Interviewer: The target is an N-acetyltransferase domain-containing protein, possibly just one domain of it: MTEGSLEIKDNEFLRQFELDIEGDIAKIEYAQQERKIFLTKLVMSDALREKEMVEPFLKAVFDIIAERNTRIVPSSPEIAKFMKKHKRKYRDLLPIGINI

The starting nanobody, numbered sequentially along its chain, is: QVQLVESGGGLVQAGDSLRVSCAGSGFTFSWFLMGWFRQAPGKEREFVASISTDGSTYYADSVRGRFTISRDNAESMMYLQMNSLKPEDTAVYYCAAGLGRRGSVTSDDYYFYWGQGTQVTVSS

Co-folded model of the target and the binder:
Amino acid sequence: MTEGSLEIKDNEFLRQFELDIEGDIAKIEYAQQERKIFLTKLVMSDALREKEMVEPFLKAVFDIIAERNTRIVPSSPEIAKFMKKHKRKYRDLLPIGINI
Amino acid sequence: QVQLVESGGGLVQAGDSLRVSCAGSGFTFSWFLMGWFRQAPGKEREFVASISTDGSTYYADSVRGRFTISRDNAESMMYLQMNSLKPEDTAVYYCAAGLGRRGSVTSDDYYFYWGQGTQVTVSS
């Protein structure tokens, strides 16, 4: 078991991905539809942002979603910016007809 | 800027030991799952070992009992102690970092920061 290990959790009750770093919890809130997931908000403290945790967290969540054969709608400007920065890697995760 | 820099590779004889190191910078090292991968010429890159943030380790079957992964979070270093080396261990060894998640840590898709690699050559 990986207790005490940093691990991204999909909290389906609260509809968010969570990463608990020493009690400082980063979150990506979402709305799930049948074949696509709307990533609506990245919640991260200034401290974690200063430690450069935005990109690794988003990458890990995107990779989790990619395993589900689900498309991503980046409904937050910040998440859209990330997806655009890495569009070659994540291009196939966009729904047909959505450009960022 | 995130960097992972491997060192300690070299040419050794079969049966020898060698320790390779990985220095991390530009990120909070203690928050990341760390791993070693290797790639021999003409082969796909393969998982060697991983060490999670709590120190839990996992090894490929081909190296279990011979290799020991460790980390020093205070110095932002990861190590791979390779004992009883065989010619088939010859490869470029890569340091990698990712975030922990449920499931297999053996896929390179779980790691997103990578070093440039250090060559280990084991002669017979």

Designer: All structures and binding outcomes here are computed, with no measured affinities behind them.

Interviewer: With the starting nanobody as the baseline, what does L99W/R101N/D109Y in CDR3 do?

Designer: It is a large predicted loss, with no reliable bound structure. In the baseline, the binder's Leu99 rests against the target's Pro56 and Ala60. Arg101 hydrogen-bonds to Ala60's backbone, lies along Asp63 and Ile64, and forms a salt bridge with Glu67, while Asp109 only grazes Asp63. Tryptophan may crowd the helix, and asparagine lacks arginine's reach and charge, but their effects cannot be separated.

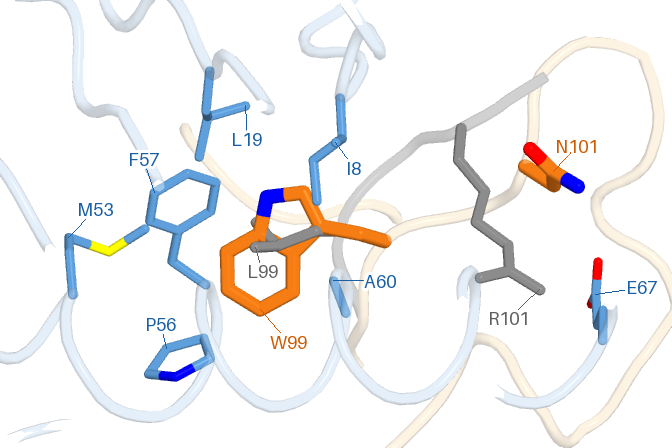
L99W and R101N laid onto the baseline pose near target Pro56, Ala60 and Glu67, with old side chains gray, new ones orange and target residues blue. Only one of the repeated predictions is pictured each time, with dashes for its possible hydrogen bonds; the text goes by what most predictions agree on, which may be fewer bonds.

Interviewer: What about R102N/Y113N, also in CDR3?

Designer: That variant ranks far lower and cannot be placed with confidence. Arg102 only brushes the target's Met1 and Glu7, as Tyr113 does Pro56 and Lys59. Such faint contacts don't explain the drop.

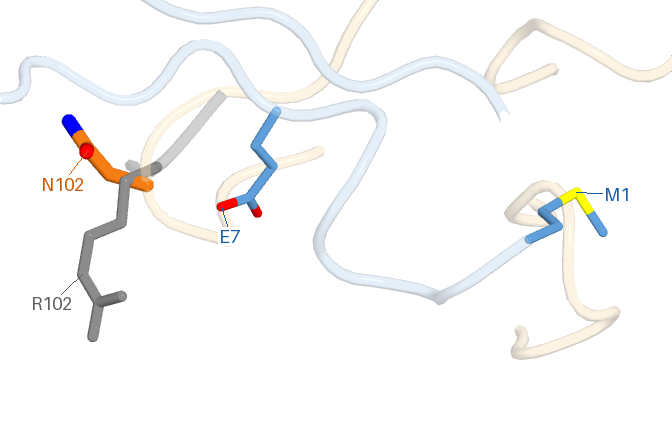
R102N beside target Met1 and Glu7.

Interviewer: How does T53N/D54R fare in CDR2?

Designer: It is expected to be a weaker binder. Both positions face the target's N-terminal loop: Thr53 touches Leu6 and hydrogen-bonds to its backbone, and Asp54 sits against Ser5. The variant's placement is uncertain, but losing threonine's compact hydroxyl and methyl pairing, or reversing the neighboring charge, could disturb that fit.

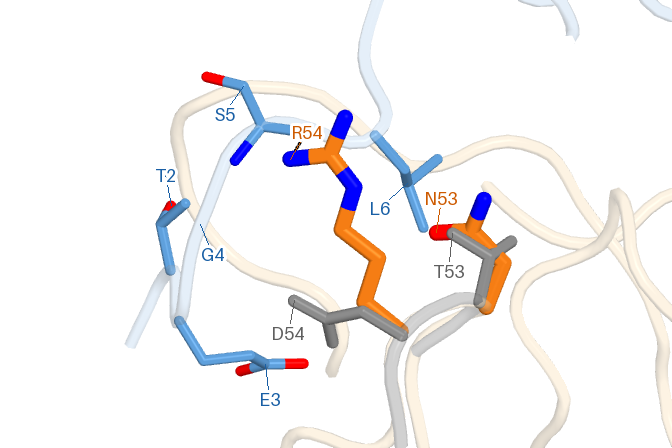
T53N and D54R along target residues Thr2 to Leu6.

Interviewer: And L99V alone?

Designer: The edit is predicted to be severely damaging, leaving no dependable model of the complex. Valine is still hydrophobic, but it is shorter and branches closer to the backbone. I infer that the binder needs leucine's reach and shape to meet the target's Pro56 and Ala60.

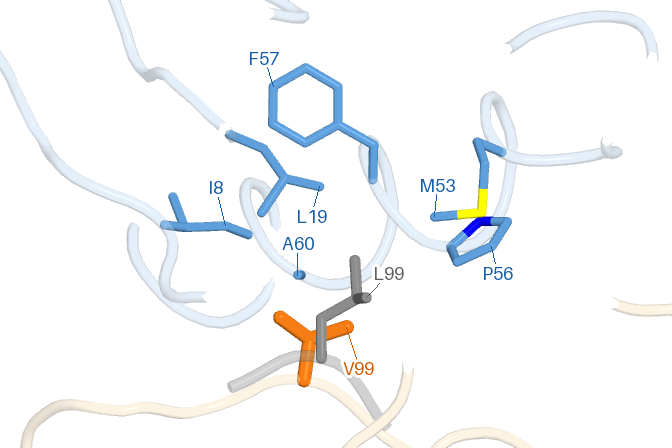
L99V laid onto the baseline pose among target Ile8, Pro56, Phe57 and Ala60.

Interviewer: What happens with W31F/T53S/D54R?

Designer: It ranks lower, with no convincing binding arrangement. Trp31 in CDR1 nestles among the target's Leu6, Ile21, Leu48, Lys51 and Met53 and hydrogen-bonds to Glu22. Phenylalanine is smaller and has no ring NH to donate. Serine also drops Thr53's methyl group near Leu6, and D54R alters the contact with Ser5, so any of them could contribute.

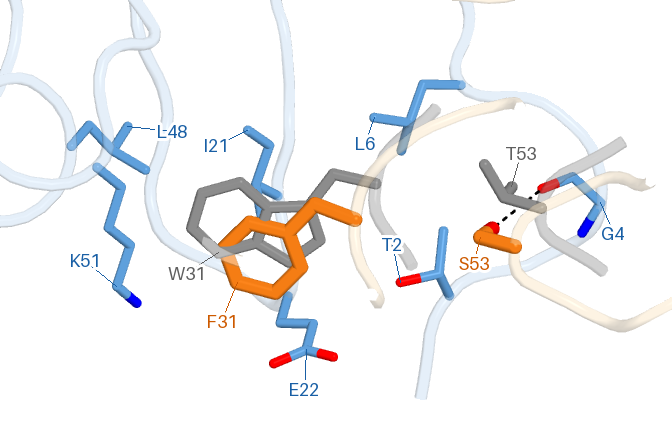
W31F and T53S near target Leu6, Ile21, Glu22, Leu48 and Lys51.

Interviewer: Where does F32A/S52Y/T53E land?

Designer: Far below the baseline in the ranking, and its position on the target is unresolved. Alanine removes the CDR1 ring that covers the target's Met53 and Pro56. In CDR2, tyrosine adds bulk where Ser52 just skims Ser5, and glutamate brings a charge to the position that meets hydrophobic Leu6. Each is a plausible cost.

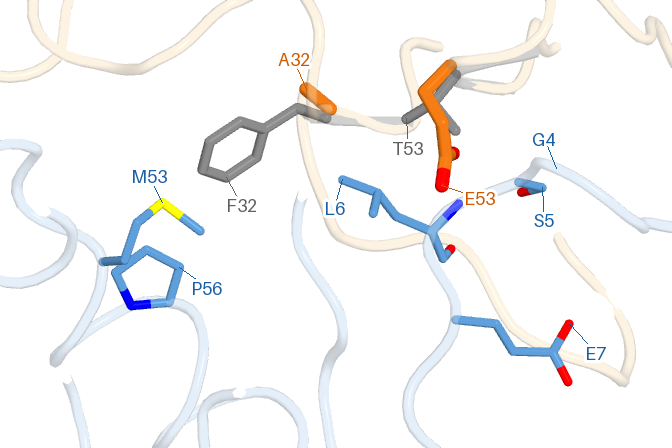
T53E and F32A laid onto the baseline pose near target Leu6, Met53 and Pro56.

Interviewer: Back in CDR3, what is the result for Y110R/Y113T?

Designer: A large predicted loss, without a trustworthy complex. Tyr110 hydrogen-bonds to the target's Glu67, while Tyr113 lies at the fringe of Pro56 and Lys59. Arginine could in principle pair with Glu67, but a complementary charge evidently isn't enough when both rings are removed.

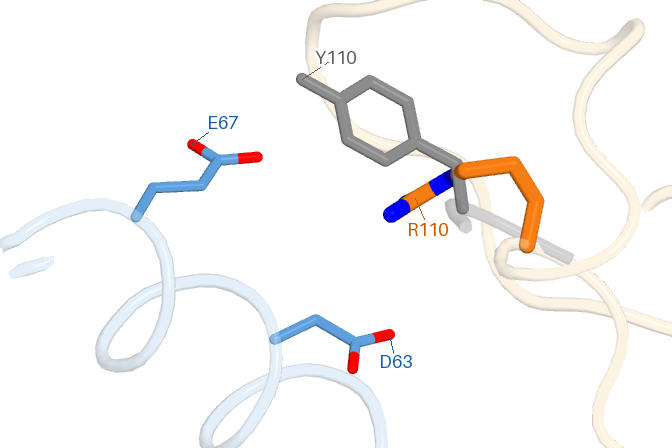
Y110R near target Asp63 and Glu67.

Interviewer: And R101K?

Designer: Lysine is predicted to be damaging, and the binding geometry becomes uncertain. The positive charge stays, so the likely issue is shape. Arginine's longer side chain and flat guanidinium group can engage the target's Ala60 backbone and Glu67 together, which lysine's single amino group would struggle to do.

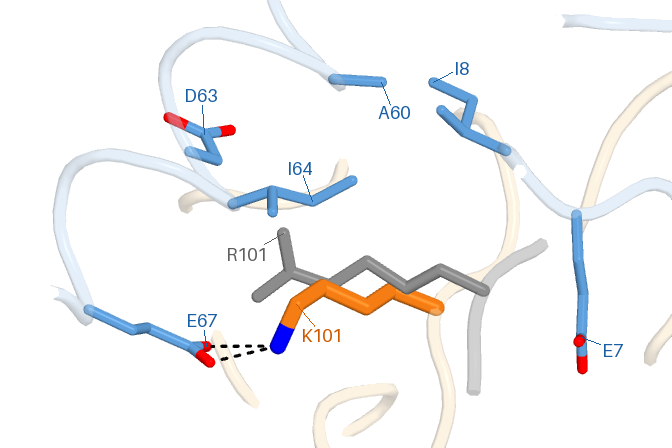
R101K near target Ala60, Asp63, Ile64 and Glu67.

Interviewer: One position earlier, what does G100K do?

Designer: It gives a predicted gain and becomes the baseline. Like the glycine, Lys100 makes a backbone-to-backbone hydrogen bond with the target's Ile8, and neighboring Arg101 adds a salt bridge to Asp63. Replacing glycine may steady CDR3, and a positive charge should suit the acidic surroundings, including the target's Glu7, though no salt bridge from the lysine appears.

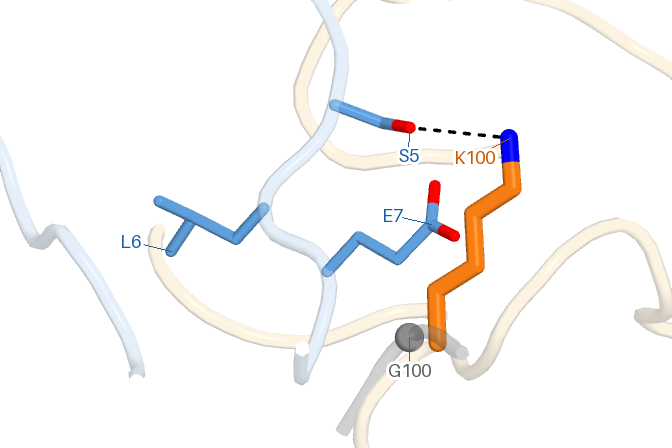
G100K beside target Ser5, Leu6 and Glu7.

Interviewer: From there, how does L99W/K100H/F112Y compare?

Designer: It is expected to be a much weaker binder, and no credible pose emerges. Leu99 in this baseline touches the target's Ile8, Pro56 and Ala60, a space tryptophan may overfill, just as valine may underfill it. Histidine also largely gives up Lys100's charge, and tyrosine adds a hydroxyl to the ring that meets Pro56 and Lys59, so the cause is unsettled.

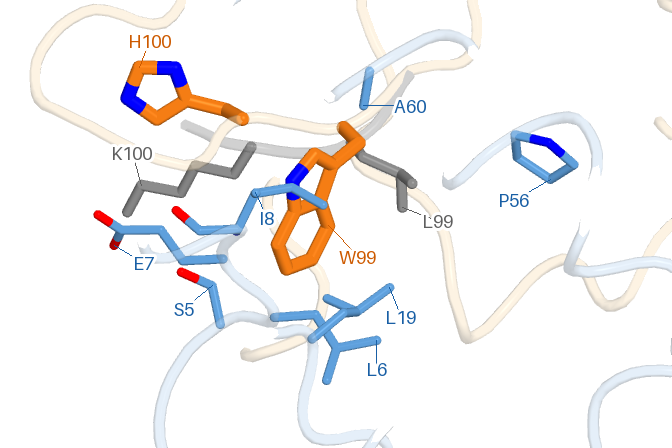
L99W and K100H laid onto the baseline pose near target Glu7, Ile8, Pro56 and Ala60.

Interviewer: What about D109N/F112W in the same loop?

Designer: The pair is predicted to be advantageous, and both edits carry forward. Trp112 keeps phenylalanine's contacts with the target's Pro56 and Lys59 and extends to Glu55, Phe82 and His86. Asn109 hydrogen-bonds to Lys59 through its backbone, where Asp109 merely grazed Asp63. Leu99 trades Ala60 for Met53 and Phe57, Tyr113 settles against Pro56, and Tyr110 loses contact with Glu67. The broader ring may help, as may removing a negative charge near Asp63.

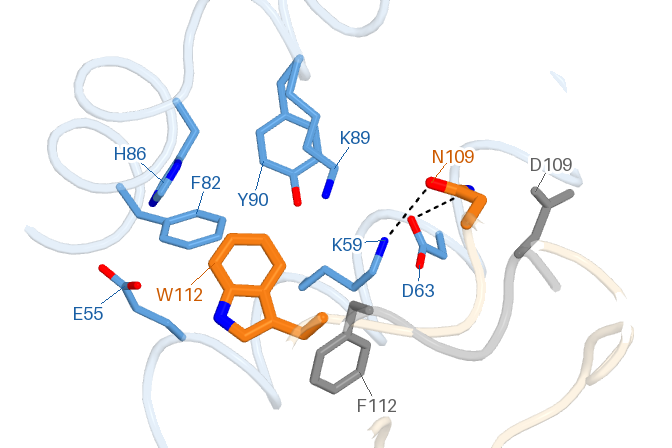
F112W and D109N near target Glu55, Lys59, Asp63, Phe82 and His86.

Interviewer: How does W112Q fare?

Designer: It ranks far lower, with no well-defined complex. Glutamine can hydrogen-bond, but it probably cannot replace the broad, flat face that tryptophan presents to the target's Pro56 and the hydrocarbon stem of Lys59.

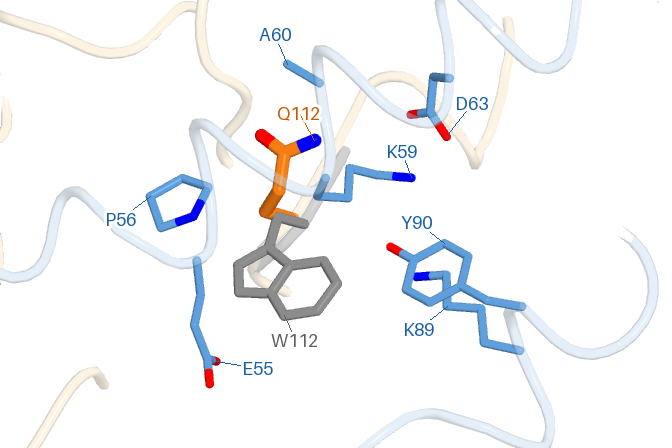
W112Q laid onto the baseline pose near target Glu55, Pro56 and Lys59.

Interviewer: And W112E?

Designer: Another large predicted loss, again without a reliable placement. Glutamate might pair with the target's Lys59, but it would also lie near Glu55. Since neutral glutamine ranks far lower too, the missing ring is the simpler explanation.

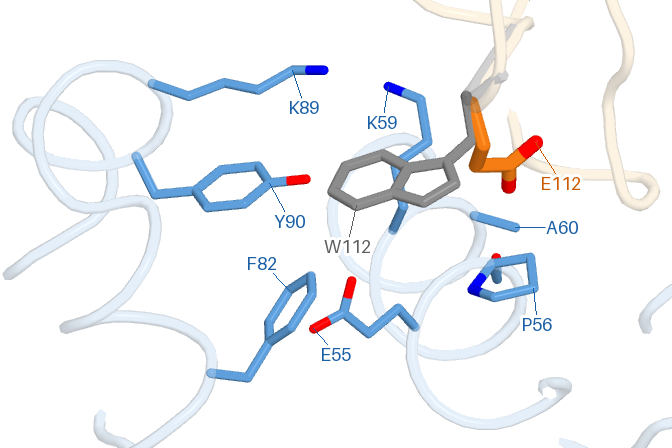
W112E laid onto the baseline pose near target Glu55, Pro56, Lys59 and Phe82.

Interviewer: What comes of D54W/G103R/N109Y, across CDR2 and CDR3?

Designer: That combination is predicted to be highly damaging, and its bound structure is doubtful. Tryptophan adds bulk beside the target's Ser5. Gly103 has no consistent target contact, but its flexibility could matter to the loop. Asn109 bonds to Lys59 through backbone that tyrosine also has, so the contacts don't identify a culprit.

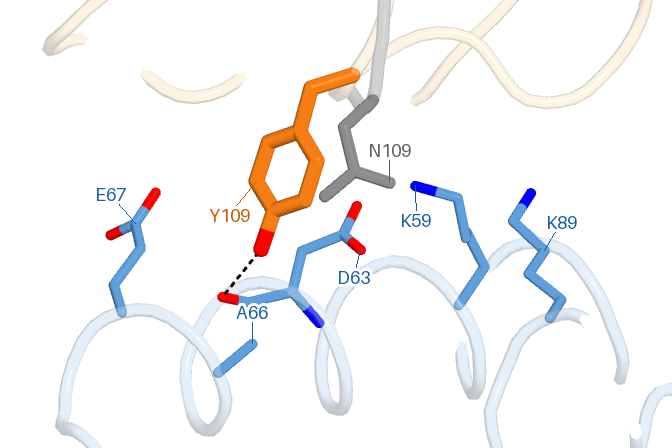
N109Y near target Lys59, Asp63 and Glu67.

Interviewer: In CDR1, what does F32L do alone?

Designer: The variant is expected to be a far weaker binder and has no convincing fit to the target. Phe32 lies against the target's Met53 and Pro56, and both methionine and proline pair well with aromatic faces. Leucine keeps the hydrophobicity without the ring, which suggests that this spot needs a flat aromatic surface.

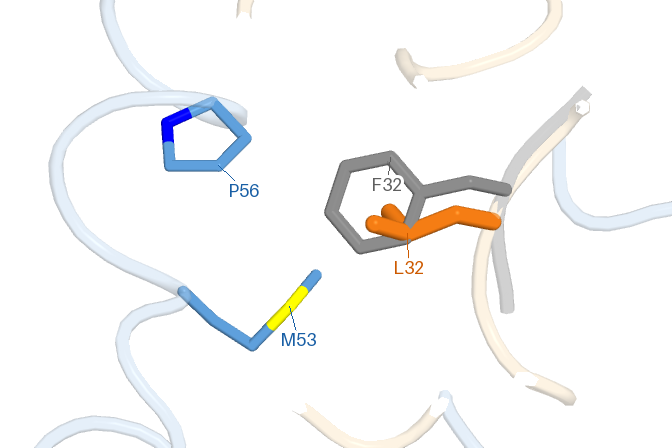
F32L against target Met53 and Pro56.

Interviewer: How about N109Y/Y110W/Y113K in CDR3?

Designer: It ranks higher and becomes the baseline. Tyr109 keeps the backbone hydrogen bond to the target's Lys59 and leans on Asp63, while Tyr111 adds its own backbone bond to Lys59. Trp110, like the tyrosine before it, only brushes Lys59. Lys113 makes no lasting contact, giving up Tyr113's contact with Pro56 and hydrogen bond to Glu52's backbone. Arg101 also stops resting against Asp63, and Trp112 against Glu55 and Phe82. That mixed exchange doesn't clearly explain the gain.

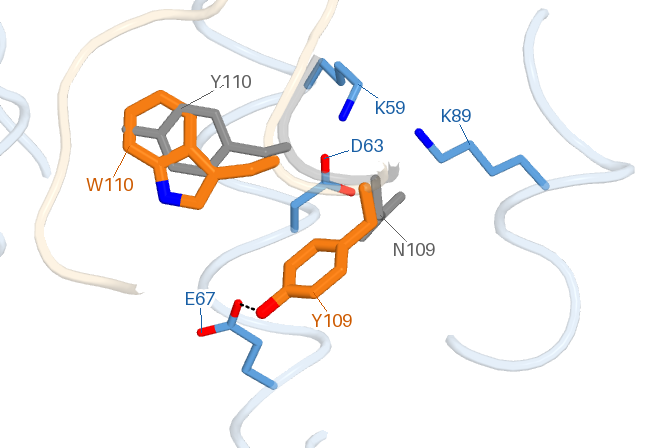
N109Y and Y110W near target Lys59, Asp63 and Glu67.

Interviewer: And Y109N/W110Y, which restores the previous residues at those positions?

Designer: It brings a predicted gain, so it carries forward. Asn109 retains the backbone bond to the target's Lys59 without tyrosine's contact with Asp63, Tyr110 stays mostly clear of the target, and Arg101 picks up Ile8. The larger side chains appear unnecessary.

This variant also differs from the D109N/F112W baseline only by Y113K, which isolates that edit as favorable. Lysine may complement the acidic surface around the target's Glu52 and Glu55 from a distance, though no direct contact shows this.

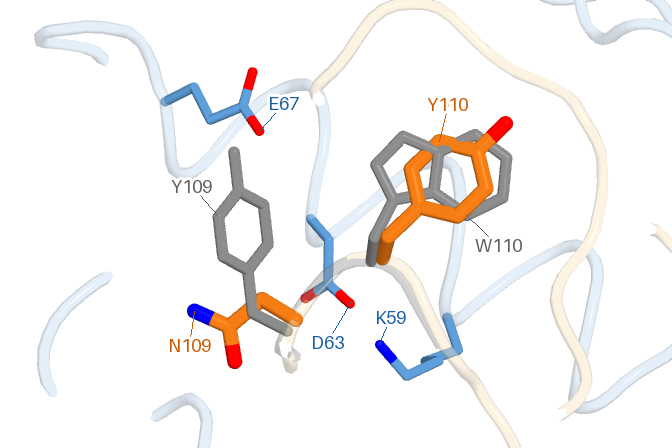
Y109N and W110Y near target Lys59, Asp63 and Glu67.

Interviewer: Which design ranks best overall?

Designer: That one, which carries G100K/D109N/F112W/Y113K relative to the start. It is expected to be a much stronger binder than the starting nanobody, and its modelled interface is confident. Its sequence is: QVQLVESGGGLVQAGDSLRVSCAGSGFTFSWFLMGWFRQAPGKEREFVASISTDGSTYYADSVRGRFTISRDNAESMMYLQMNSLKPEDTAVYYCAAGLKRRGSVTSDNYYWKWGQGTQVTVSS

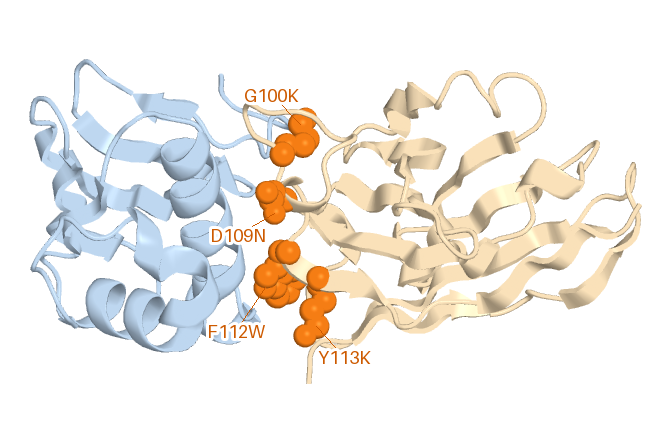
The whole final complex, with the target pale blue, the binder pale orange and side chains that differ from the start as orange spheres.

Interviewer: What does this target want from a binder?

Designer: The predictions favor well-fitted hydrophobic side chains against its helical face and nearby strands. The binder's Phe32 covers Met53 and Pro56, Trp112 meets Pro56 and Lys59, and Leu99 fits among Ile8, Leu19, Met53, Pro56 and Phe57. Single edits support aromatic rings at 32 and 112 and leucine at 99. Trp31 fills the patch around Leu6, Ile21 and Leu48 and bonds to Glu22, and compact Thr53 touches Leu6, although neither is edited alone.

Around that core, they favor positive charge and backbone hydrogen bonds. The binder's Arg101 pairs with Glu67. Lys100 lies along Leu6 and Glu7 and bonds to the backbones of Ser5 and Ile8. Neutral Asn109 and Tyr111 hold Lys59 through their backbones, and lysine suits peripheral position 113.

The predictions disfavor shortening Leu99, removing the ring at 32, putting glutamine or glutamate at 112, swapping Arg101 for lysine, and enlarging 109 and 110 together. At the central positions, matching charge or hydrophobicity appears insufficient without matching shape.